Researcher: A leucine on one strand of our target, a LysR family transcriptional regulator from Pseudomonadota, meets two helices of an 86-residue minibinder.

The target is: MNKDGQGINPGYGIAPMKLRHIEVFQAIRQAGSVSGAAQLLHVSQPAVSKVLQHAEQQLGFPLFLRVRRKLLATPEALELEREVAKLSDSLQAVRRLAQNLRRQPGHS

The starting binder is: MSRAEYIKLFFLTIVKGVEQDIPVEKLAEELYEVAKKLGPGWEKAAATLRRMAKKIDAIKDPAEREREKDKFYSYASKSYEALSRQ

Modeller: That is target Leu72. All structures and outcomes here are computed, with none tested experimentally. Each candidate mutates the best binder so far, the reference.

Researcher: Binder Glu81 touches target Leu72, salt-bridges Arg29 and hydrogen-bonds to Ala73's backbone. Suppose I say p.Glu81Lys would impair recognition. True?

Modeller: True, predicted recognition suffers severely. No reliable pose emerges, plausibly because lysine brings positive charge toward target Arg29.

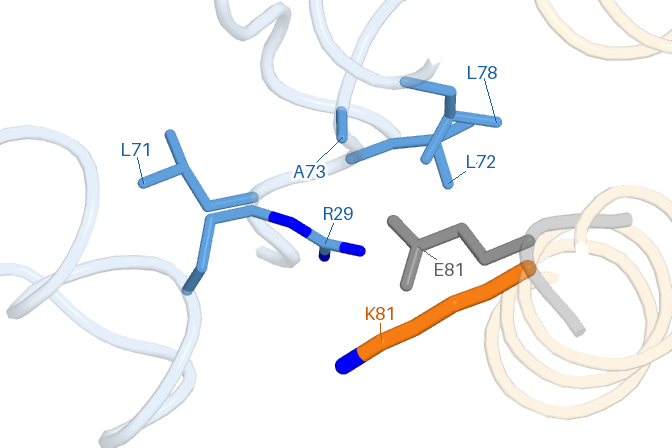
Binder p.Glu81Lys with target Arg29, Leu72 and Ala73 (old side chain gray, new orange, target blue). Only one of the repeated predictions is pictured each time, with dashes for its possible hydrogen bonds; the discussion ignores those that don't recur across predictions.

Researcher: Binder Glu66 salt-bridges and backbone-bonds to target Arg68, while binder Lys69 puts a like charge nearby. Is binding impaired by p.Glu66Pro with p.Lys69Met?

Modeller: Yes, in the prediction. Both replacements only graze that arginine. Losing the bonds may outweigh relieving the repulsion.

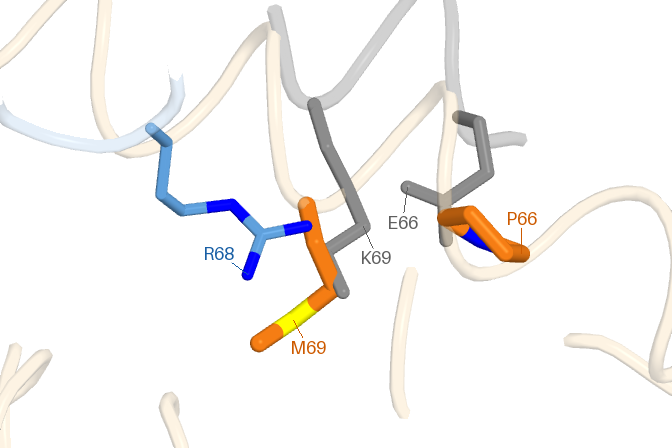
Binder p.Glu66Pro and p.Lys69Met with target Arg68.

Researcher: Binder Tyr80 lies against target Leu72, Pro75 and Leu78 and bonds to Ala73's backbone. Binder Arg85 sits near target Arg29 and pairs with target Glu81. Does p.Tyr80Trp with p.Arg85Asn sacrifice strength?

Modeller: Yes, predicted strength falls. Tryptophan keeps only target Pro75 and Leu78, and asparagine brushes Arg82. Binder Glu81 also loses target Leu72 and Ala73, so the larger ring may disturb its neighbour.

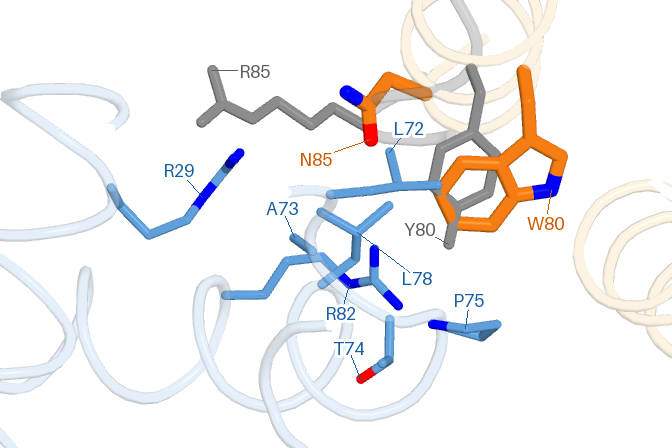
Binder p.Tyr80Trp and p.Arg85Asn with target Arg29, Leu72, Pro75 and Leu78.

Researcher: Compared with the reference, does replacing that same tyrosine through p.Tyr80Gln improve binding?

Modeller: No, modelled binding declines, and the pose is uncertain. Glutamine presumably cannot cover the hydrophobic patch as the ring does.

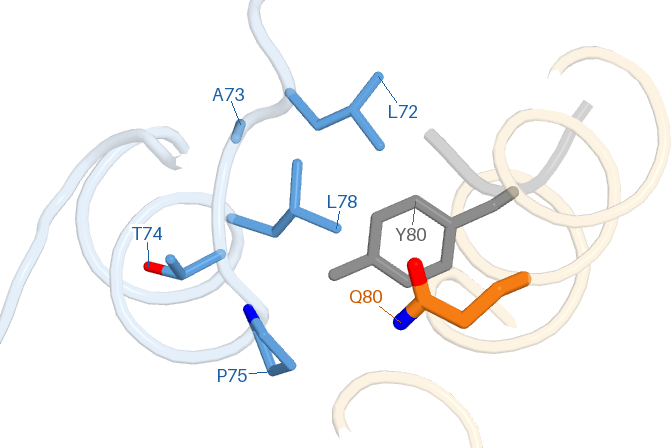
Binder p.Tyr80Gln with target Leu72, Pro75 and Leu78.

Researcher: Binder Ser77 grazes target Val67 and Leu72, and binder Ser84 grazes target Leu78 and Arg82. Does p.Ser77Val with p.Ser84Thr bring stronger binding?

Modeller: No, it is expected to weaken. Valine packs against target Val67 and Leu72, and threonine against Leu78, but binder Glu81 loses target Leu72. These contacts don't clearly explain the decline.

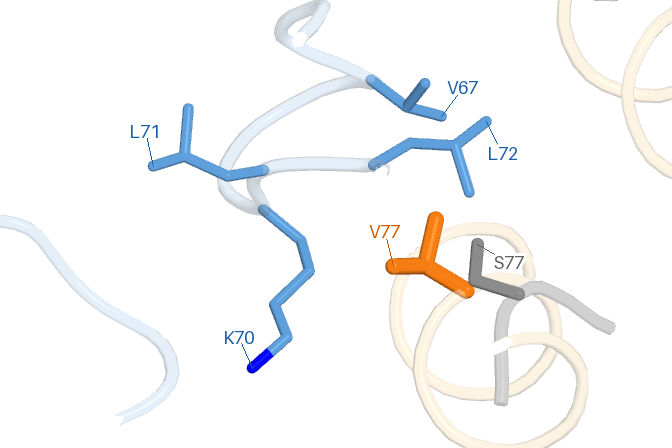
Binder p.Ser77Val with target Val67 and Leu72.

Researcher: Binder Phe11 nestles among target Leu65, Leu72, Thr74 and Pro75. Does p.Phe11His hurt, together with p.Ser84Tyr at that lightly touching serine?

Modeller: Yes, it hurts predicted binding and leaves no dependable pose. Histidine may be too polar here, or tyrosine too bulky.

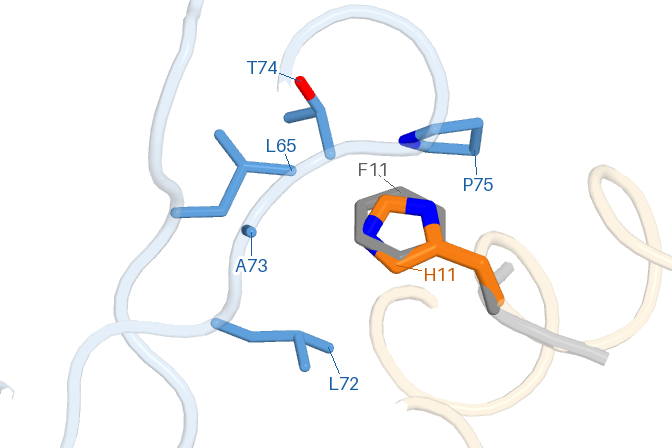
Binder p.Phe11His with target Leu65, Leu72, Thr74 and Pro75.

Researcher: Binder Lys8 touches target Pro75 and salt-bridges Glu76. Would p.Lys8Arg impair recognition, with p.Ser84Thr again replacing the serine near target Leu78?

Modeller: No, predicted recognition improves, and this becomes the reference. Arginine keeps both contacts, while binder Thr84 and Glu81 now rest on target Leu78. That packing may help, though neither mutation is isolated.

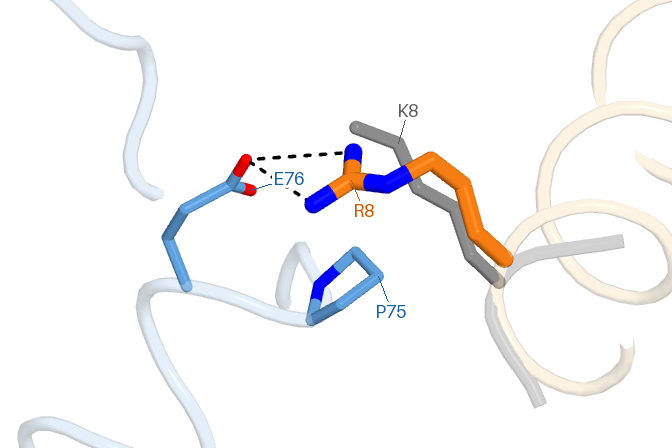
Binder p.Lys8Arg with target Pro75 and Glu76.

Researcher: Binder Glu66 still holds target Arg68, and binder Tyr80 its hydrophobic patch. Is binding impaired by p.Glu66Arg with p.Tyr80Arg?

Modeller: Yes, computed binding is impaired. Binder Arg66 finds no stable partner, and Arg80 keeps only the bond to target Ala73. The lost salt bridge and ring packing probably outweigh small gains on helix 1.

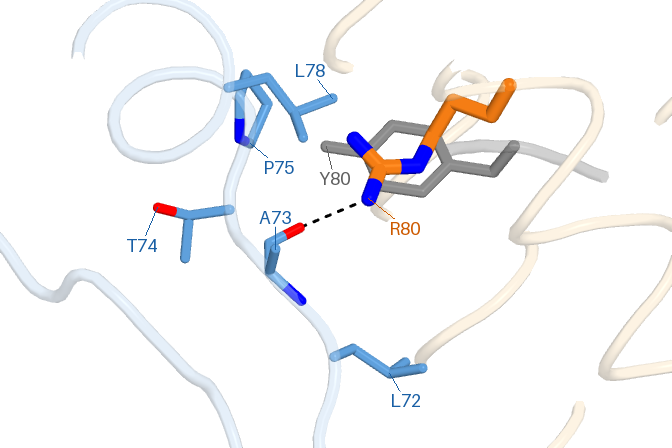
Binder p.Tyr80Arg with target Leu72, Ala73, Pro75 and Leu78.

Researcher: Binder Arg8 spans target Pro75 and Glu76. Does p.Arg8His sacrifice strength?

Modeller: Yes, modelled strength drops. Histidine still touches the proline but offers target Glu76 a hydrogen bond instead of a salt bridge, suggesting the charge matters.

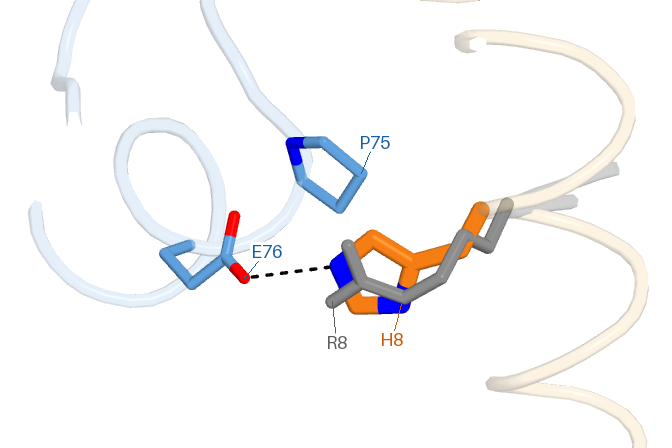
Binder p.Arg8His with target Pro75 and Glu76.

Researcher: Binder Ile14 leans on target Val67, and binder Ser77 hardly reaches target Val67 and Leu72. Does p.Ile14Leu with p.Ser77Met improve on the reference?

Modeller: Yes, predicted binding improves, and both carry forward. Leucine makes no lasting contact, but methionine lies across target Val67, Lys70 and Leu72. Binder Val15 reaches target Val67, and binder Asp70 and Ser74 bond to target Lys70, although a few contacts elsewhere lapse. Methionine's flexible reach may suit these strands, but the credit belongs to the pair.

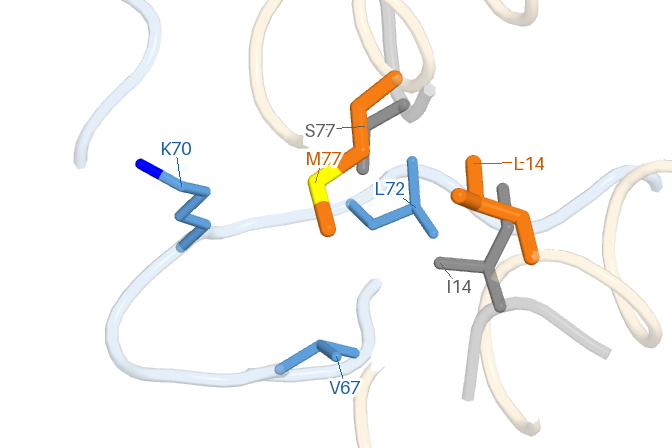
Binder p.Ser77Met and p.Ile14Leu with target Val67, Lys70 and Leu72.

Researcher: Binder Val15 and Val18 both touch target Val67, and the latter also meets target Arg68. Does p.Val15Trp with p.Val18Gln strengthen binding?

Modeller: No, predicted binding roughly matches the reference, which stays. Tryptophan settles on target Leu65, and glutamine keeps both partners. Contacts regained at target Pro75 and Arg68 perhaps offset losses at Lys70, Leu72 and Ala73.

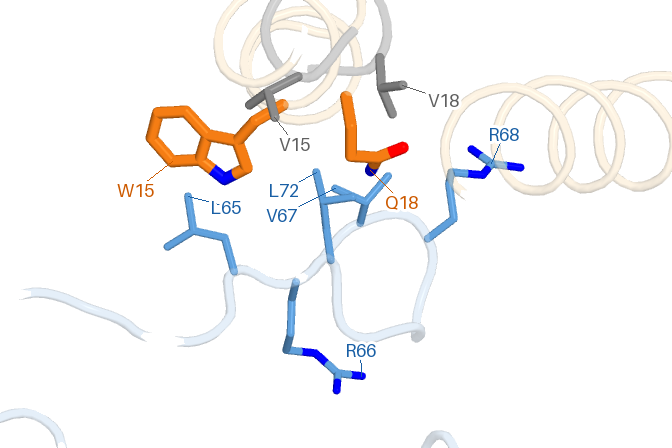
Binder p.Val15Trp and p.Val18Gln with target Leu65, Val67 and Arg68.

Researcher: Binder Arg8 now just pairs with target Glu76, and binder Glu19 has no regular partner. Does p.Arg8Lys with p.Glu19Arg hurt?

Modeller: No, computed binding is essentially unchanged, so neither is kept. Lysine retains the bridge and touches target Pro75, and binder Arg19 bonds to target Arg66's backbone, but the bridge to target Lys70 goes. Either long positive side chain seems adequate at binder position 8.

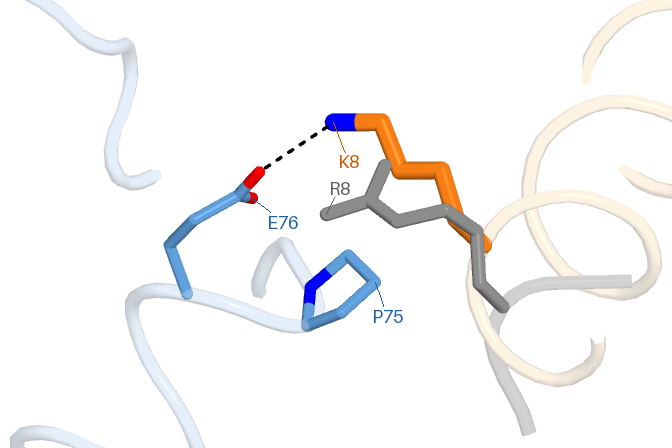
Binder p.Arg8Lys with target Pro75 and Glu76.

Researcher: Binder Arg85 still lies between a like charge, target Arg29, and its partner, target Glu81. I propose that p.Arg85Leu would impair recognition. True?

Modeller: Not true; predicted recognition improves, giving a new reference. Leucine packs against target Leu78 and Glu81, and binder Arg8 regains target Pro75. Nonpolar contact and relief from repulsion apparently outweigh the salt bridge.

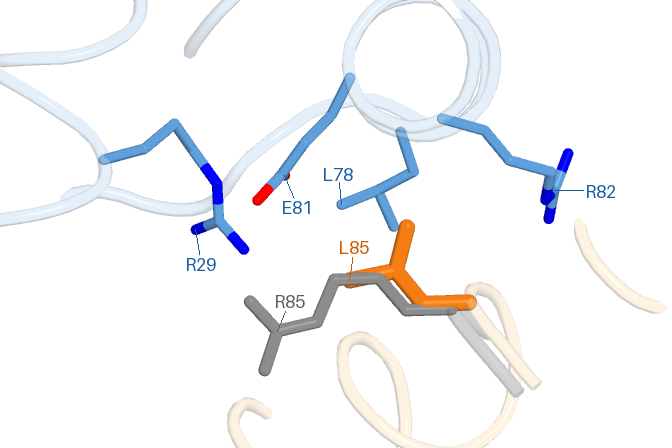
Binder p.Arg85Leu with target Arg29, Leu78 and Glu81.

Researcher: Binder Met77 covers target Val67, Lys70 and Leu72, and binder Glu81 engages target Arg29, Leu72, Ala73 and Leu78. Is binding impaired by p.Met77Val with p.Glu81Leu?

Modeller: Yes, the predicted loss is large, with no trustworthy pose. Leucine cannot form glutamate's polar bonds, which fits the earlier lysine result, though the shorter valine may contribute.

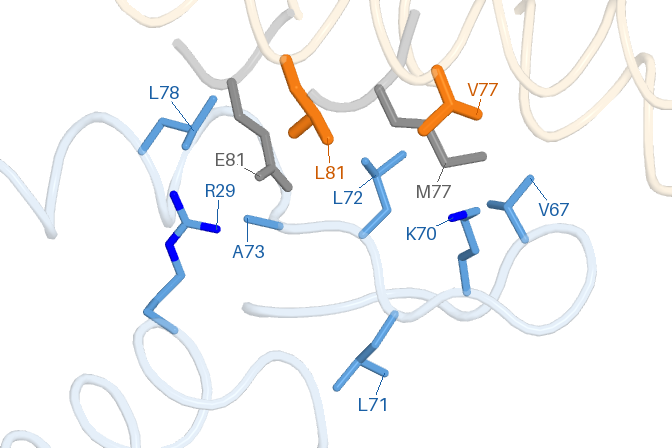
Binder p.Glu81Leu and p.Met77Val with target Arg29, Val67, Leu72 and Ala73.

Researcher: Binder Phe11 and Tyr80 both press on target Leu72 and Pro75. Does p.Phe11Trp with p.Tyr80Met sacrifice strength?

Modeller: Yes, a great deal in the model. Tryptophan keeps phenylalanine's contacts and bonds to target Ala73's backbone, but methionine touches only Leu72. Losing tyrosine's coverage and hydrogen bond may be costly, as may tryptophan's bulk.

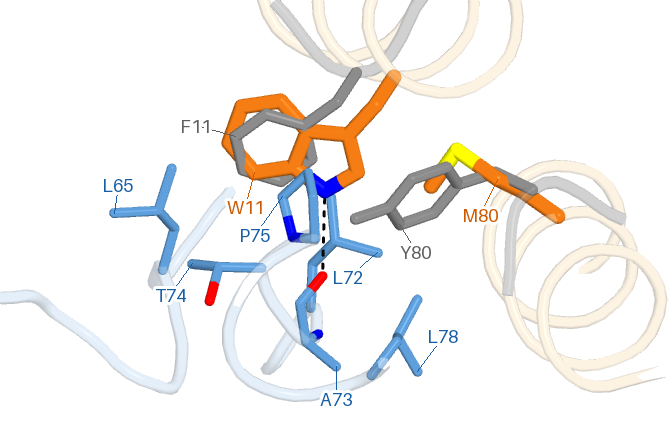
Binder p.Phe11Trp and p.Tyr80Met with target Leu65, Leu72, Ala73 and Pro75.

Researcher: Against the reference, where binder Phe11 fills the patch beside target Leu65 and Leu72, does p.Phe11Tyr alone improve binding?

Modeller: No, predicted binding declines sharply. Tyrosine bonds to target Ala73's backbone but leaves Leu72, while binder Val15 and Tyr73 lose their packing on the target. Accommodating the hydroxyl may displace the ring and its neighbours.

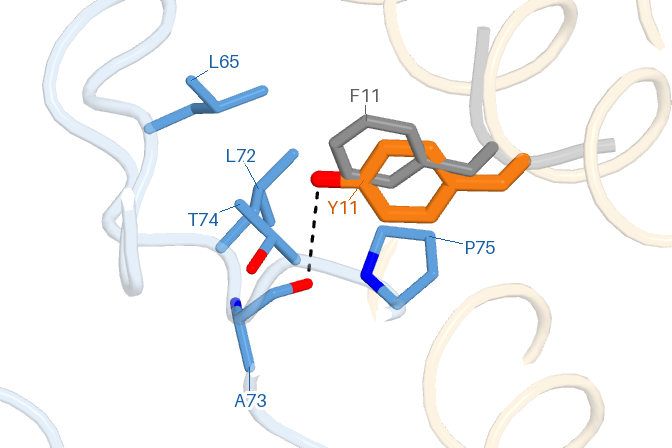
Binder p.Phe11Tyr with target Leu65, Leu72 and Ala73.

Researcher: Binder Glu66 salt-bridges target Arg68, and binder Gln86, at the tail, skims target Arg82. Does p.Glu66Tyr with p.Gln86Ile bring stronger binding?

Modeller: No, expected binding is about level, and the reference stands. Tyrosine lies against target Arg68 and hydrogen-bonds to Arg69, perhaps compensating for the bridge. Isoleucine has no consistent contact.

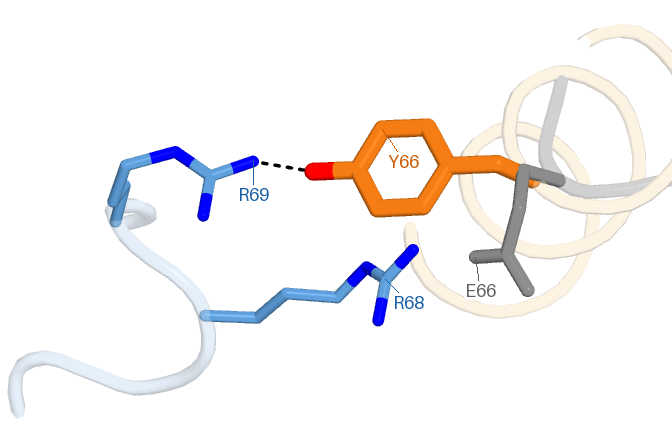
Binder p.Glu66Tyr with target Arg68 and Arg69.

Researcher: Binder Arg8 meets target Pro75 and Glu76, and binder Leu85 meets target Leu78 and Glu81. Does p.Arg8Lys with p.Leu85Arg hurt?

Modeller: Yes, it hurts modelled binding. Lysine keeps both contacts, whereas arginine gives up the packing and faces target Arg29 again. The earlier lone mutation at binder position 85 points to arginine as the likelier cause.

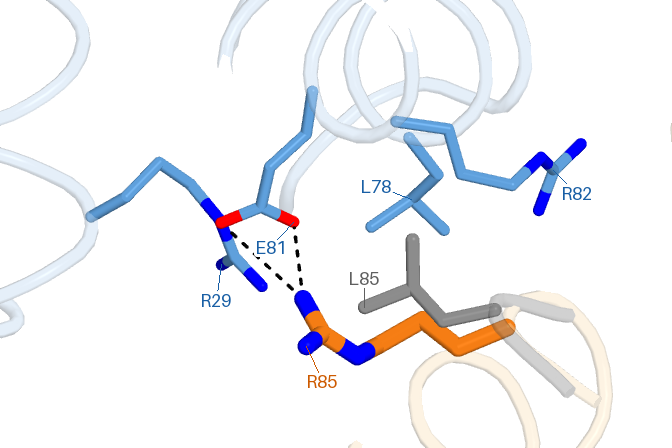
Binder p.Leu85Arg with target Arg29, Leu78 and Glu81.

Researcher: Which design is best overall?

Modeller: The one carrying p.Lys8Arg, p.Ile14Leu, p.Ser77Met, p.Ser84Thr and p.Arg85Leu. It has a confidently modelled interface and is predicted to bind far better than the start.

Its sequence is: MSRAEYIRLFFLTLVKGVEQDIPVEKLAEELYEVAKKLGPGWEKAAATLRRMAKKIDAIKDPAEREREKDKFYSYAMKSYEALTLQ

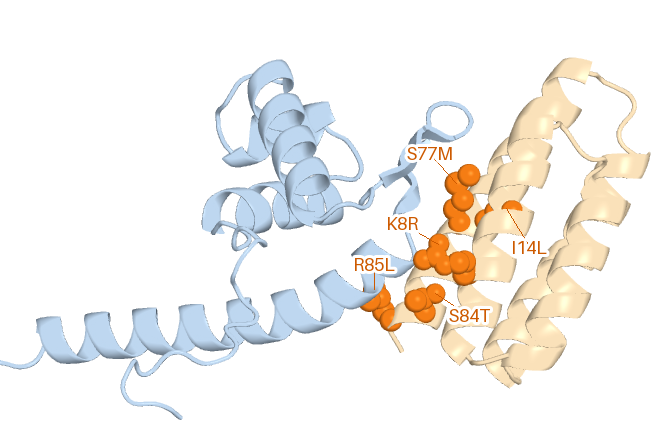
The final complex, with target pale blue, binder pale orange and side chains differing from the start as orange spheres.

Researcher: What does this target want from a binder?

Modeller: The predictions favor binder Phe11 and Tyr80 over the hydrophobic surface around target Leu72 and Pro75, with binder Glu81 bonding to target Arg29 and Ala73's backbone. Around that core, they favor a long positive side chain at binder position 8, glutamate or tyrosine at 66, and leucine at 85. Methionine at 77 and threonine at 84 add packing, though each gain comes with a second mutation. They disfavor positive charge near target Arg29, losing the acid at binder position 81, and replacing either core ring, even with a close relative that gains a hydrogen bond.